# A minibinder for a bacterial DUF86 domain-containing protein

The target, a DUF86 domain-containing protein: MSRSLKLYLEDILNSIRKIKSYTNQMTQAELSEDELKFDAVVYNLQIIGEATKNIPEDIRDRQIHIEWKKIIALRNIITHAYFSIDDEIVWDIIQTKLDPLKTCIELILKTENLEDNNEL

The starting minibinder: QSLAEKSLNGFSWGGSPDAEAVFYAGIILEMPDDDEEITDEDLDEMIEELEEMMRNLSDSEKGRAYRKILEVAREKVKRIRRRRQ

Here is the predicted structure of the unmutated complex.
Amino acid sequence: MSRSLKLYLEDILNSIRKIKSYTNQMTQAELSEDELKFDAVVYNLQIIGEATKNIPEDIRDRQIHIEWKKIIALRNIITHAYFSIDDEIVWDIIQTKLDPLKTCIELILKTENLEDNNEL
Amino acid sequence: QSLAEKSLNGFSWGGSPDAEAVFYAGIILEMPDDDEEITDEDLDEMIEELEEMMRNLSDSEKGRAYRKILEVAREKVKRIRRRRQ
């Protein structure tokens, strides 16, 4: 049980790391013009949204500063608006949402390991 | 936070009313079709909010494209509402 949760949390962290690596020292305009990197960023945002669905609600509810429903909705937004998705939205997520999420996921990993390491 | 200073951007994601509309629609699309906690009144309110958001989308190529996801969300809500009759 907790091993499965750990894998989802690590998937989120890995995808955040990839996005930050792909976009390192880029401007918004440079990302918008690089179709390959833009697609890779968007793909990893979908992974983050899907993995976040698997975090139990009671754990998510302890972190009220994270807008979990918007993160989870990323997959549907990208699927339905992919060719129309605003590069400004993608850029805003990269610049302002990934670091708080990363910190939150790291805290969950620590808290769950400290509180119930031997359960299940 | 109490940075209810609207100056940060007044919107939590994407920095615009168009972005808020897109996220609202995306949240509706993640909603389970059979969520027993969602009332008929909630569904009616979702339809009204989506329609208001569609009226307020910017008159731009991007705003017109975003209308499509709002329409998909509205049709989902209407479908769920009809099934409850």
């Amino acid at each position: 049980m907790s091993r499965s949760l750990k894998l989802y949390l690590e998937d989120i962290l890995n995808s955040i790391r990839k996005i930050k690596s792909y976009t390192n020292q880029m401007t918004q305009a440079e990302l918008s013009e690089d179709e390959l990197k833009f697609d890779a960023v968007v793909y990893n945002l979908q992974i983050i949204g899907e993995a976040t669905k698997n975090i139990p609600e009671d754990i998510r509810d302890r972190q009220i500063h994270i807008e979990w429903k918007k993160i989870i909705a990323l997959r549907n937004i990208i699927t339905h608006a992919y060719f129309s998705i605003d590069d400004e939205i993608v850029w805003d997520i990269i610049q302002t949402k990934l670091d708080p999420l990363k910190t939150c996921i790291e805290l969950i990993l620590k808290t769950e390991n400290l509180e119930d390491n031997n359960e299940l | 936070q109490s940075l209810a200073e609207k100056s940060l951007n007044g919107f939590s994601w994407g920095g615009s009313p168009d972005a808020e509309a897109v996220f609202y629609a995306g949240i509706i699309l993640e909603m389970p079709d059979d969520d027993e906690e969602i009332t008929d009144e909630d569904l009616d309110e979702m339809i009204e909010e989506l329609e208001e958001m569609m009226r307020n989308l910017s008159d731009s190529e991007k705003g017109r494209a975003y209308r499509k996801i709002l329409e998909v969300a509205r049709e989902k809500v209407k479908r769920i509402r009809r099934r409850r009759q």

Every structure and outcome here is computed rather than measured, so each is a plausible but untested prediction.

## The binder's loop and helix 2

Q: Is G14D predicted to be deleterious to binding?

A: Yes, severely. The binder's loop residue G14 makes a backbone hydrogen bond to the target's D92, and with aspartate there the binder cannot be placed reliably. The two acids may repel, or the loop may need glycine's flexibility.

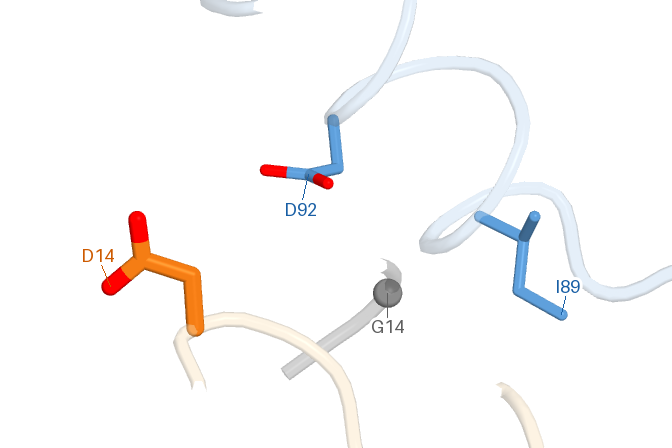
G14D overlaid on the earlier pose near the target's I89 and D92, with the old side chain gray, the new one orange and target residues blue. These views use one predicted model apiece and draw its polar contacts as dashes; the text counts only contacts that most of the models share.

Q: Is predicted binding better after F23I, or not?

A: It's worse. F23, on binder helix 2, rests against the target's K70, L74, I77 and I89, while the variant has no convincing bound position. A smaller, branched side chain probably fills this largely hydrophobic patch less well.

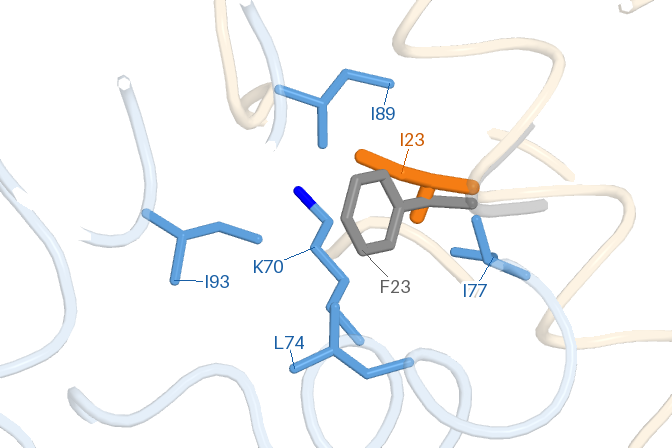
F23I beside the target's K70, L74, I77, I89 and I93.

Q: May I ask whether S7L with E30D is bad news for modelled binding?

A: No, it's good news, and both edits enter the current lead. On binder helix 1, S7 has no lasting contact, whereas L7 lies against the target's K69. On helix 2, the shorter D30 keeps the salt bridge to target K53 and the contact with I72. It releases target N76, which now hydrogen-bonds to the backbone of binder G26. Either edit could supply the gain.

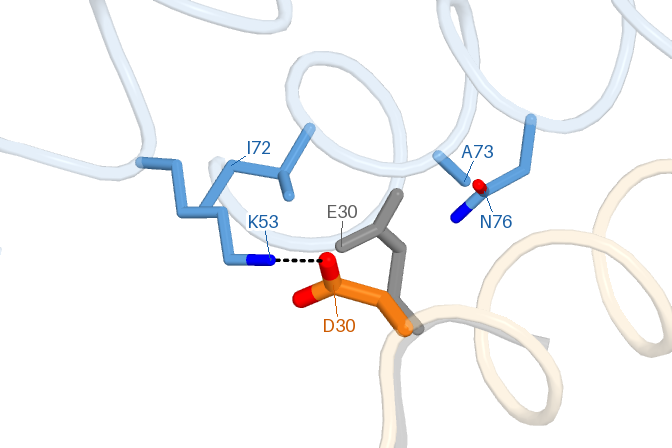
E30D near the target's K53, I72, A73 and N76.

## The salt bridges and the loop

Q: Is K62D expected to harm binding?

A: Yes, greatly. K62, on binder helix 4, forms a salt bridge with the target's D86, and the variant has no dependable docked position. Setting one negative charge against another is the likely problem.

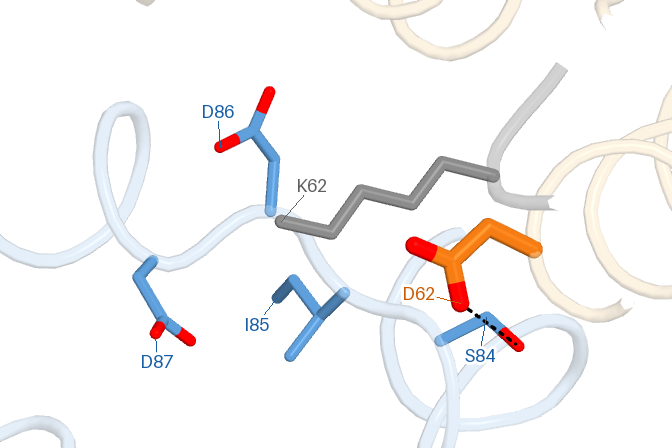
K62D beside the target's S84, I85, D86 and D87.

Q: Does predicted binding improve after V22R with D30Q, or not?

A: No, it's far worse. Binder V22 touches the target's I77 and binder D30 pairs with its K53; after the edits, no trustworthy complex emerges. A bulky charge beside a hydrophobic residue could be responsible, as could the missing acid.

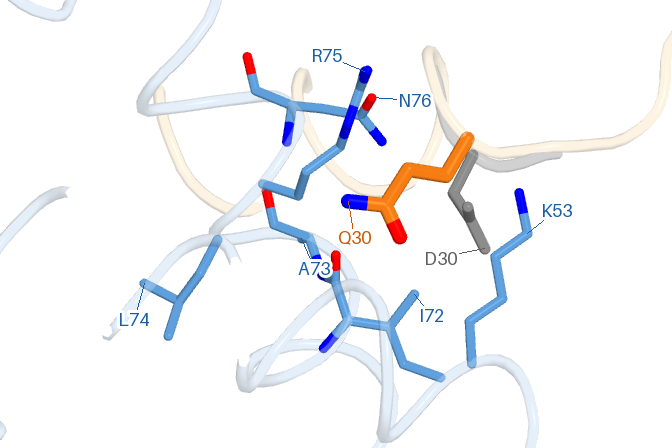
D30Q overlaid on the earlier pose, with the target's K53, I72, A73, L74, R75 and N76.

Q: Might N9G be bad news for computed binding?

A: No, good news: G9 joins the current lead. Neither residue at this binder loop position holds onto the target. Elsewhere, binder W13 loses target L74 and binder L29 loses target H80, so the contacts don't explain the gain. Glycine may let the loop bend more comfortably.

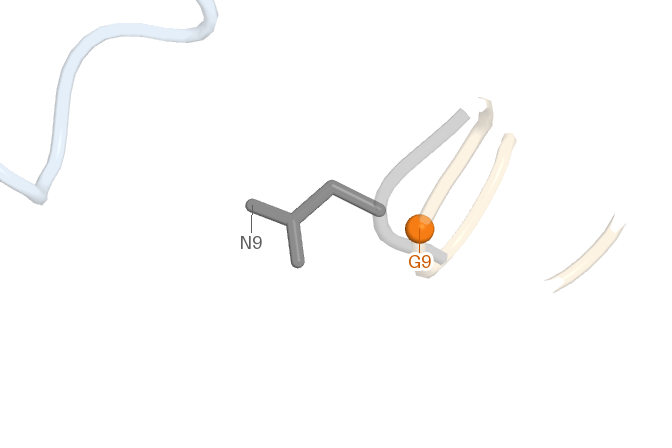
N9G, with no target residue near enough to draw.

Q: Is D30N with V72E deleterious to predicted binding?

A: Yes, deleterious. Binder N30 has aspartate's shape without its charge, loses the salt bridge and only grazes the target's K53, I72 and N76. On helix 4, E72 keeps valine's contact with target H80 and adds a hydrogen bond. The lost charge pair is a plausible cause, though this round cannot separate the edits.

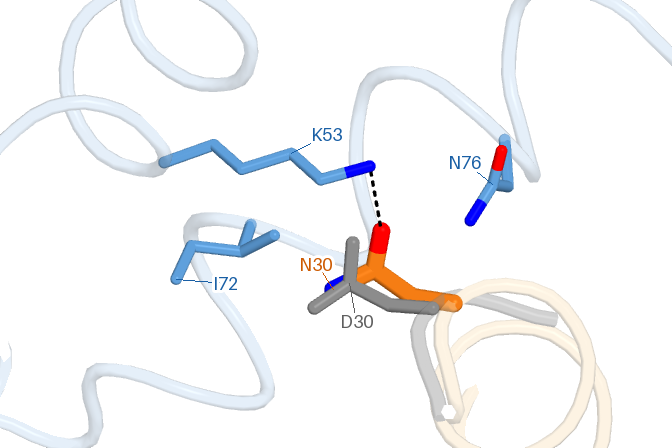
D30N near the target's K53, I72 and N76.

## Around the target's N76, I77 and H80

Q: Is modelled binding better after F11E with I69M, or not?

A: Better, yes, and the current lead takes both. In the binder's loop, F11 merely brushes the target's K70, whereas E11 makes a backbone hydrogen bond to it. On helix 4, M69 keeps isoleucine's contacts with target I77 and H80 and also reaches N76, as a longer, flexible chain can. Binder L29 regains target H80, while binder V22 leaves target I77. Neither edit can claim the credit alone.

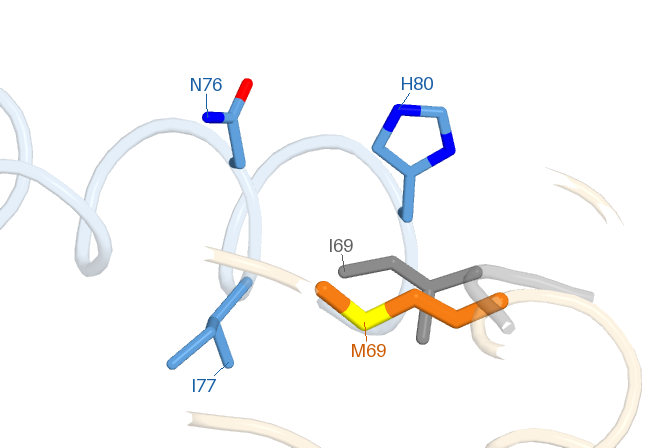
I69M against the target's N76, I77 and H80.

Q: If you don't mind my asking, is L8Y with M69A bad news for predicted binding?

A: Yes, very bad news. On binder helix 1, Y8 preserves leucine's packing and backbone hydrogen bond with the target's K70. Binder A69, however, loses hold of target N76, I77 and H80. That vacated surface seems the likelier cause, although tyrosine may carry its own cost.

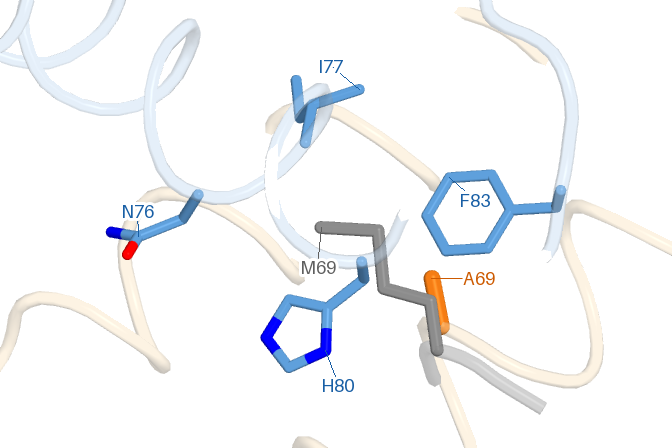
M69A with the target's N76, I77, H80 and F83.

Q: Is D30T with K62Y detrimental to computed binding?

A: Yes, detrimental. Binder T30 still touches the target's I72 but loses K53. Binder Y62 spreads over target S84, I85 and D86, without lysine's salt bridge to D86. The hydrogen bond from binder G26 to target N76 also disappears. The added packing apparently cannot repay these combined losses.

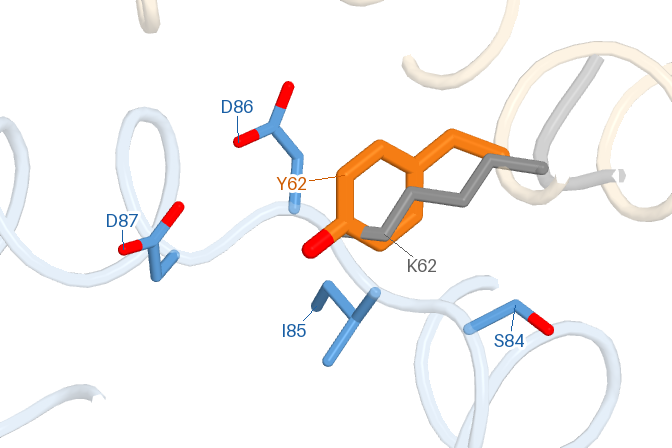
K62Y beside the target's S84, I85, D86 and D87.

Q: Is binding expected to be better after L29M, or not?

A: Not better; about the same, so the current lead keeps L29. Both side chains extend from binder helix 2 to the target's N76 and H80, suggesting that either hydrophobic shape serves.

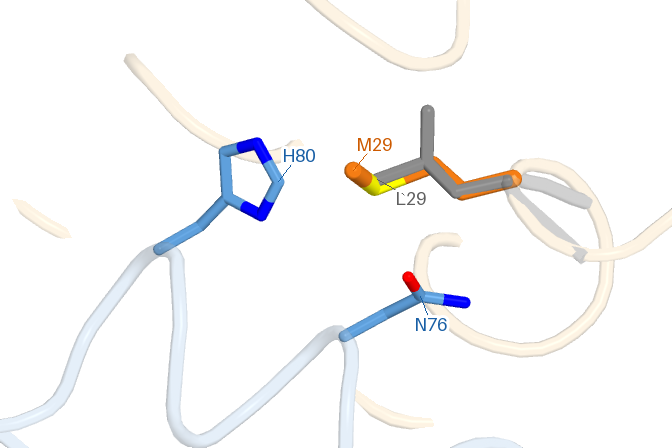
L29M against the target's N76 and H80.

Q: May I ask whether F23I with M69I is bad news for predicted binding?

A: Yes, it's bad news. Binder I23 keeps the target's K70 and I77 but misses L74 and I89, which the ring reaches. Binder I69 gives up target N76. Both cover less surface, and the result agrees with the round testing F23I alone, though M69I's share is unknown.

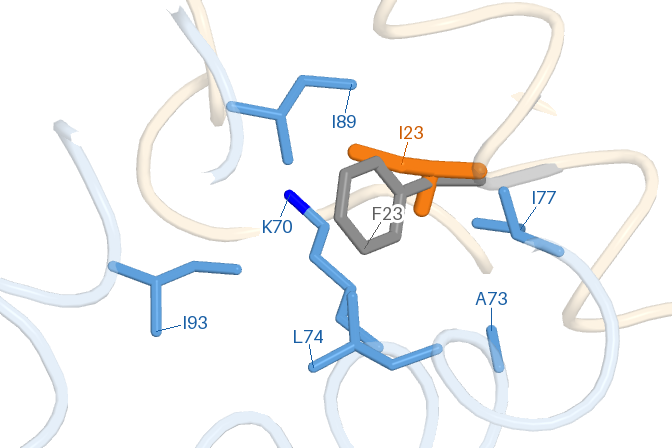
F23I among the target's K70, A73, L74, I77, I89 and I93.

## Along the target from S84 to K97

Q: Is E11R with D30L deleterious to modelled binding?

A: Yes, it is. Binder R11 keeps the backbone hydrogen bond to the target's K70 and adds a salt bridge to D92. Binder L30 lies against target I72 and A73 but cannot pair with K53, and binder Y66 loses target S84. Removing the acid at position 30 again accompanies a setback, though always alongside another edit.

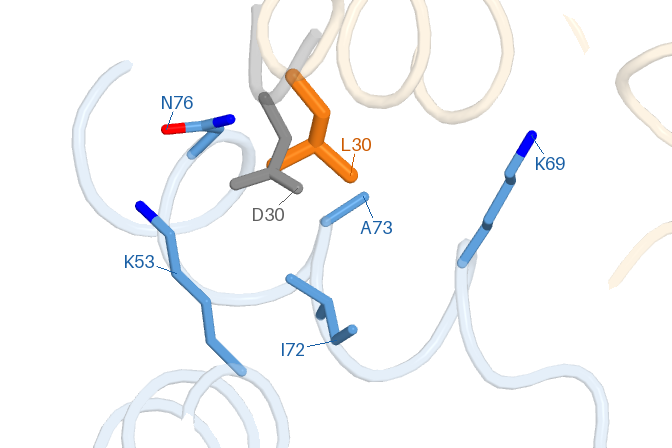
D30L near the target's K53, K69, I72, A73 and N76.

Q: Is predicted binding better after Y66E, or not?

A: It's worse. Y66, on binder helix 4, covers the target's A81, S84 and D86, hydrogen-bonding to the backbones of the latter two and to the D86 side chain. E66 touches only S84, and binder G14 loses its bond to target D92. Glutamate lacks the ring's broad surface and may be repelled by D86.

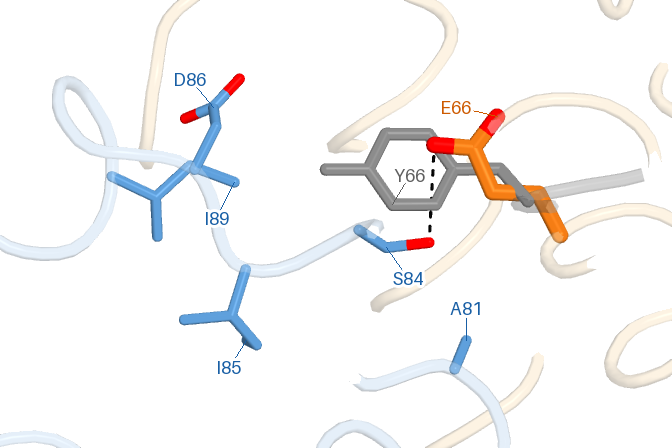
Y66E with the target's A81, S84, I85, D86 and I89.

Q: Would K62Q be bad news for computed binding?

A: No, neither good nor bad, and the current lead keeps K62. Binder Q62 gives up the salt bridge with the target's D86, but touches D86 and S84 and hydrogen-bonds to the S84 backbone. Positive charge thus seems dispensable, which points to repulsion or short reach as the trouble with K62D.

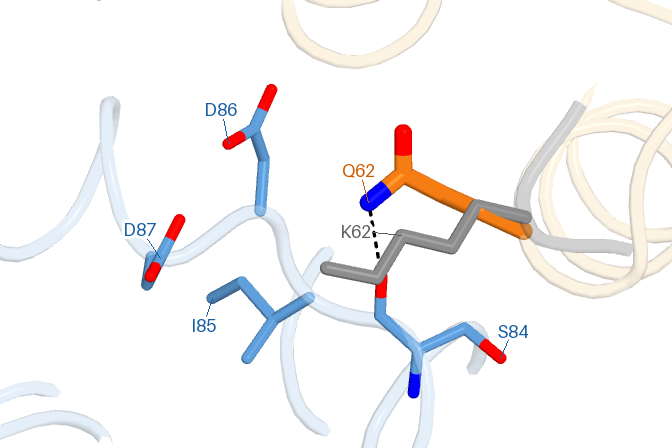
K62Q beside the target's S84, I85, D86 and D87.

Q: Is A19L with A65Q predicted to hurt binding?

A: Yes, it hurts. On binder helix 2, L19 touches the target's I89 as alanine does; on helix 4, Q65 firms up a faint contact with target S84. Yet binder G14 and Y66 lose their hydrogen bonds to target D92 and the D86 backbone, respectively. Extra bulk at either position may nudge the binder out of place.

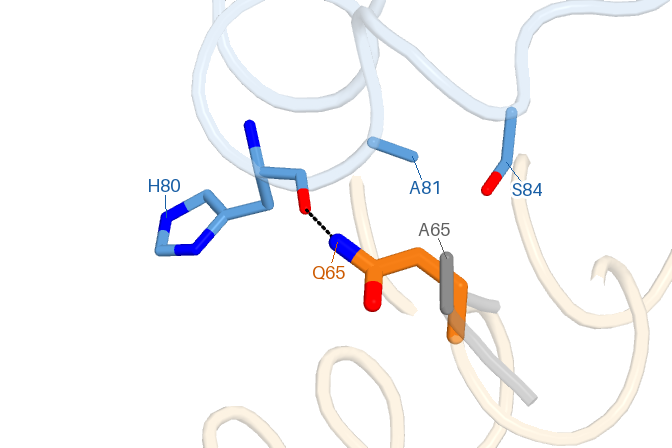
A65Q near the target's H80, A81 and S84.

Q: Is modelled binding better after W13K with K62Q, or not?

A: No, far worse. The binder's loop residue W13 hydrogen-bonds to the target's E67 and nestles among E67, K70, I71, I93 and K97. K13 sustains none of this, and binder E11 and G14 lose their backbone hydrogen bonds too. Binder Q62 touches only target S84. Since K62Q alone is about neutral, W13K is the probable cause: it replaces a broad ring with a positive charge among target lysines.

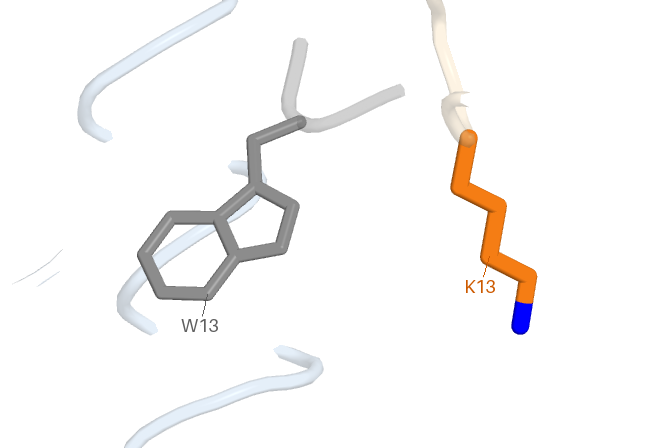
W13K with the earlier binder overlaid on the new pose and no target residue near enough to draw.

## The whole interface

The best design overall carries S7L, N9G, F11E, E30D and I69M. It is predicted to bind far better than the start, with a confidently modelled interface.

Its sequence: QSLAEKLLGGESWGGSPDAEAVFYAGIILDMPDDDEEITDEDLDEMIEELEEMMRNLSDSEKGRAYRKMLEVAREKVKRIRRRRQ

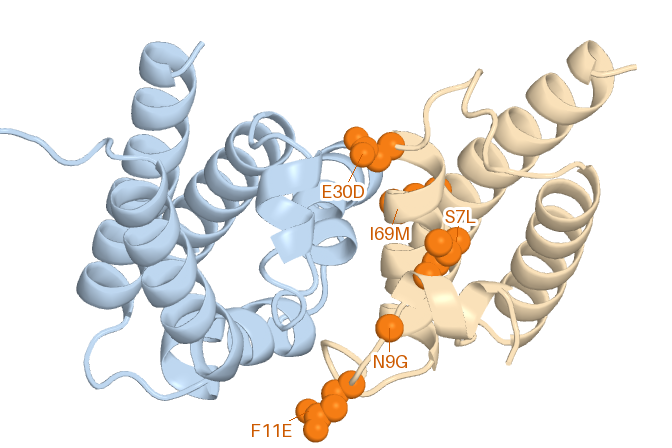
The final complex, with the target pale blue, the binder pale orange and side chains that differ from the start as orange spheres.

The predictions favor three aromatic anchors on the binder: W13 between the target's E67 and K97, F23 on the hydrophobic patch around target L74, and Y66 along target S84 and D86. They also favor a long hydrophobic side chain at binder position 69 and an acid at 30 facing target K53, though both preferences rest on paired edits. Glycine is preferred at loop positions 9 and 14, while L7 and E11 add contacts with target K69 and K70.

Binder position 29 accepts leucine or methionine, and 62 accepts lysine or glutamine. The predictions disfavor shrinking the anchors or placing acids at 14, 62 or 66, near the target's aspartates. More tentatively, they disfavor arginine at 22 and added bulk at 19 and 65.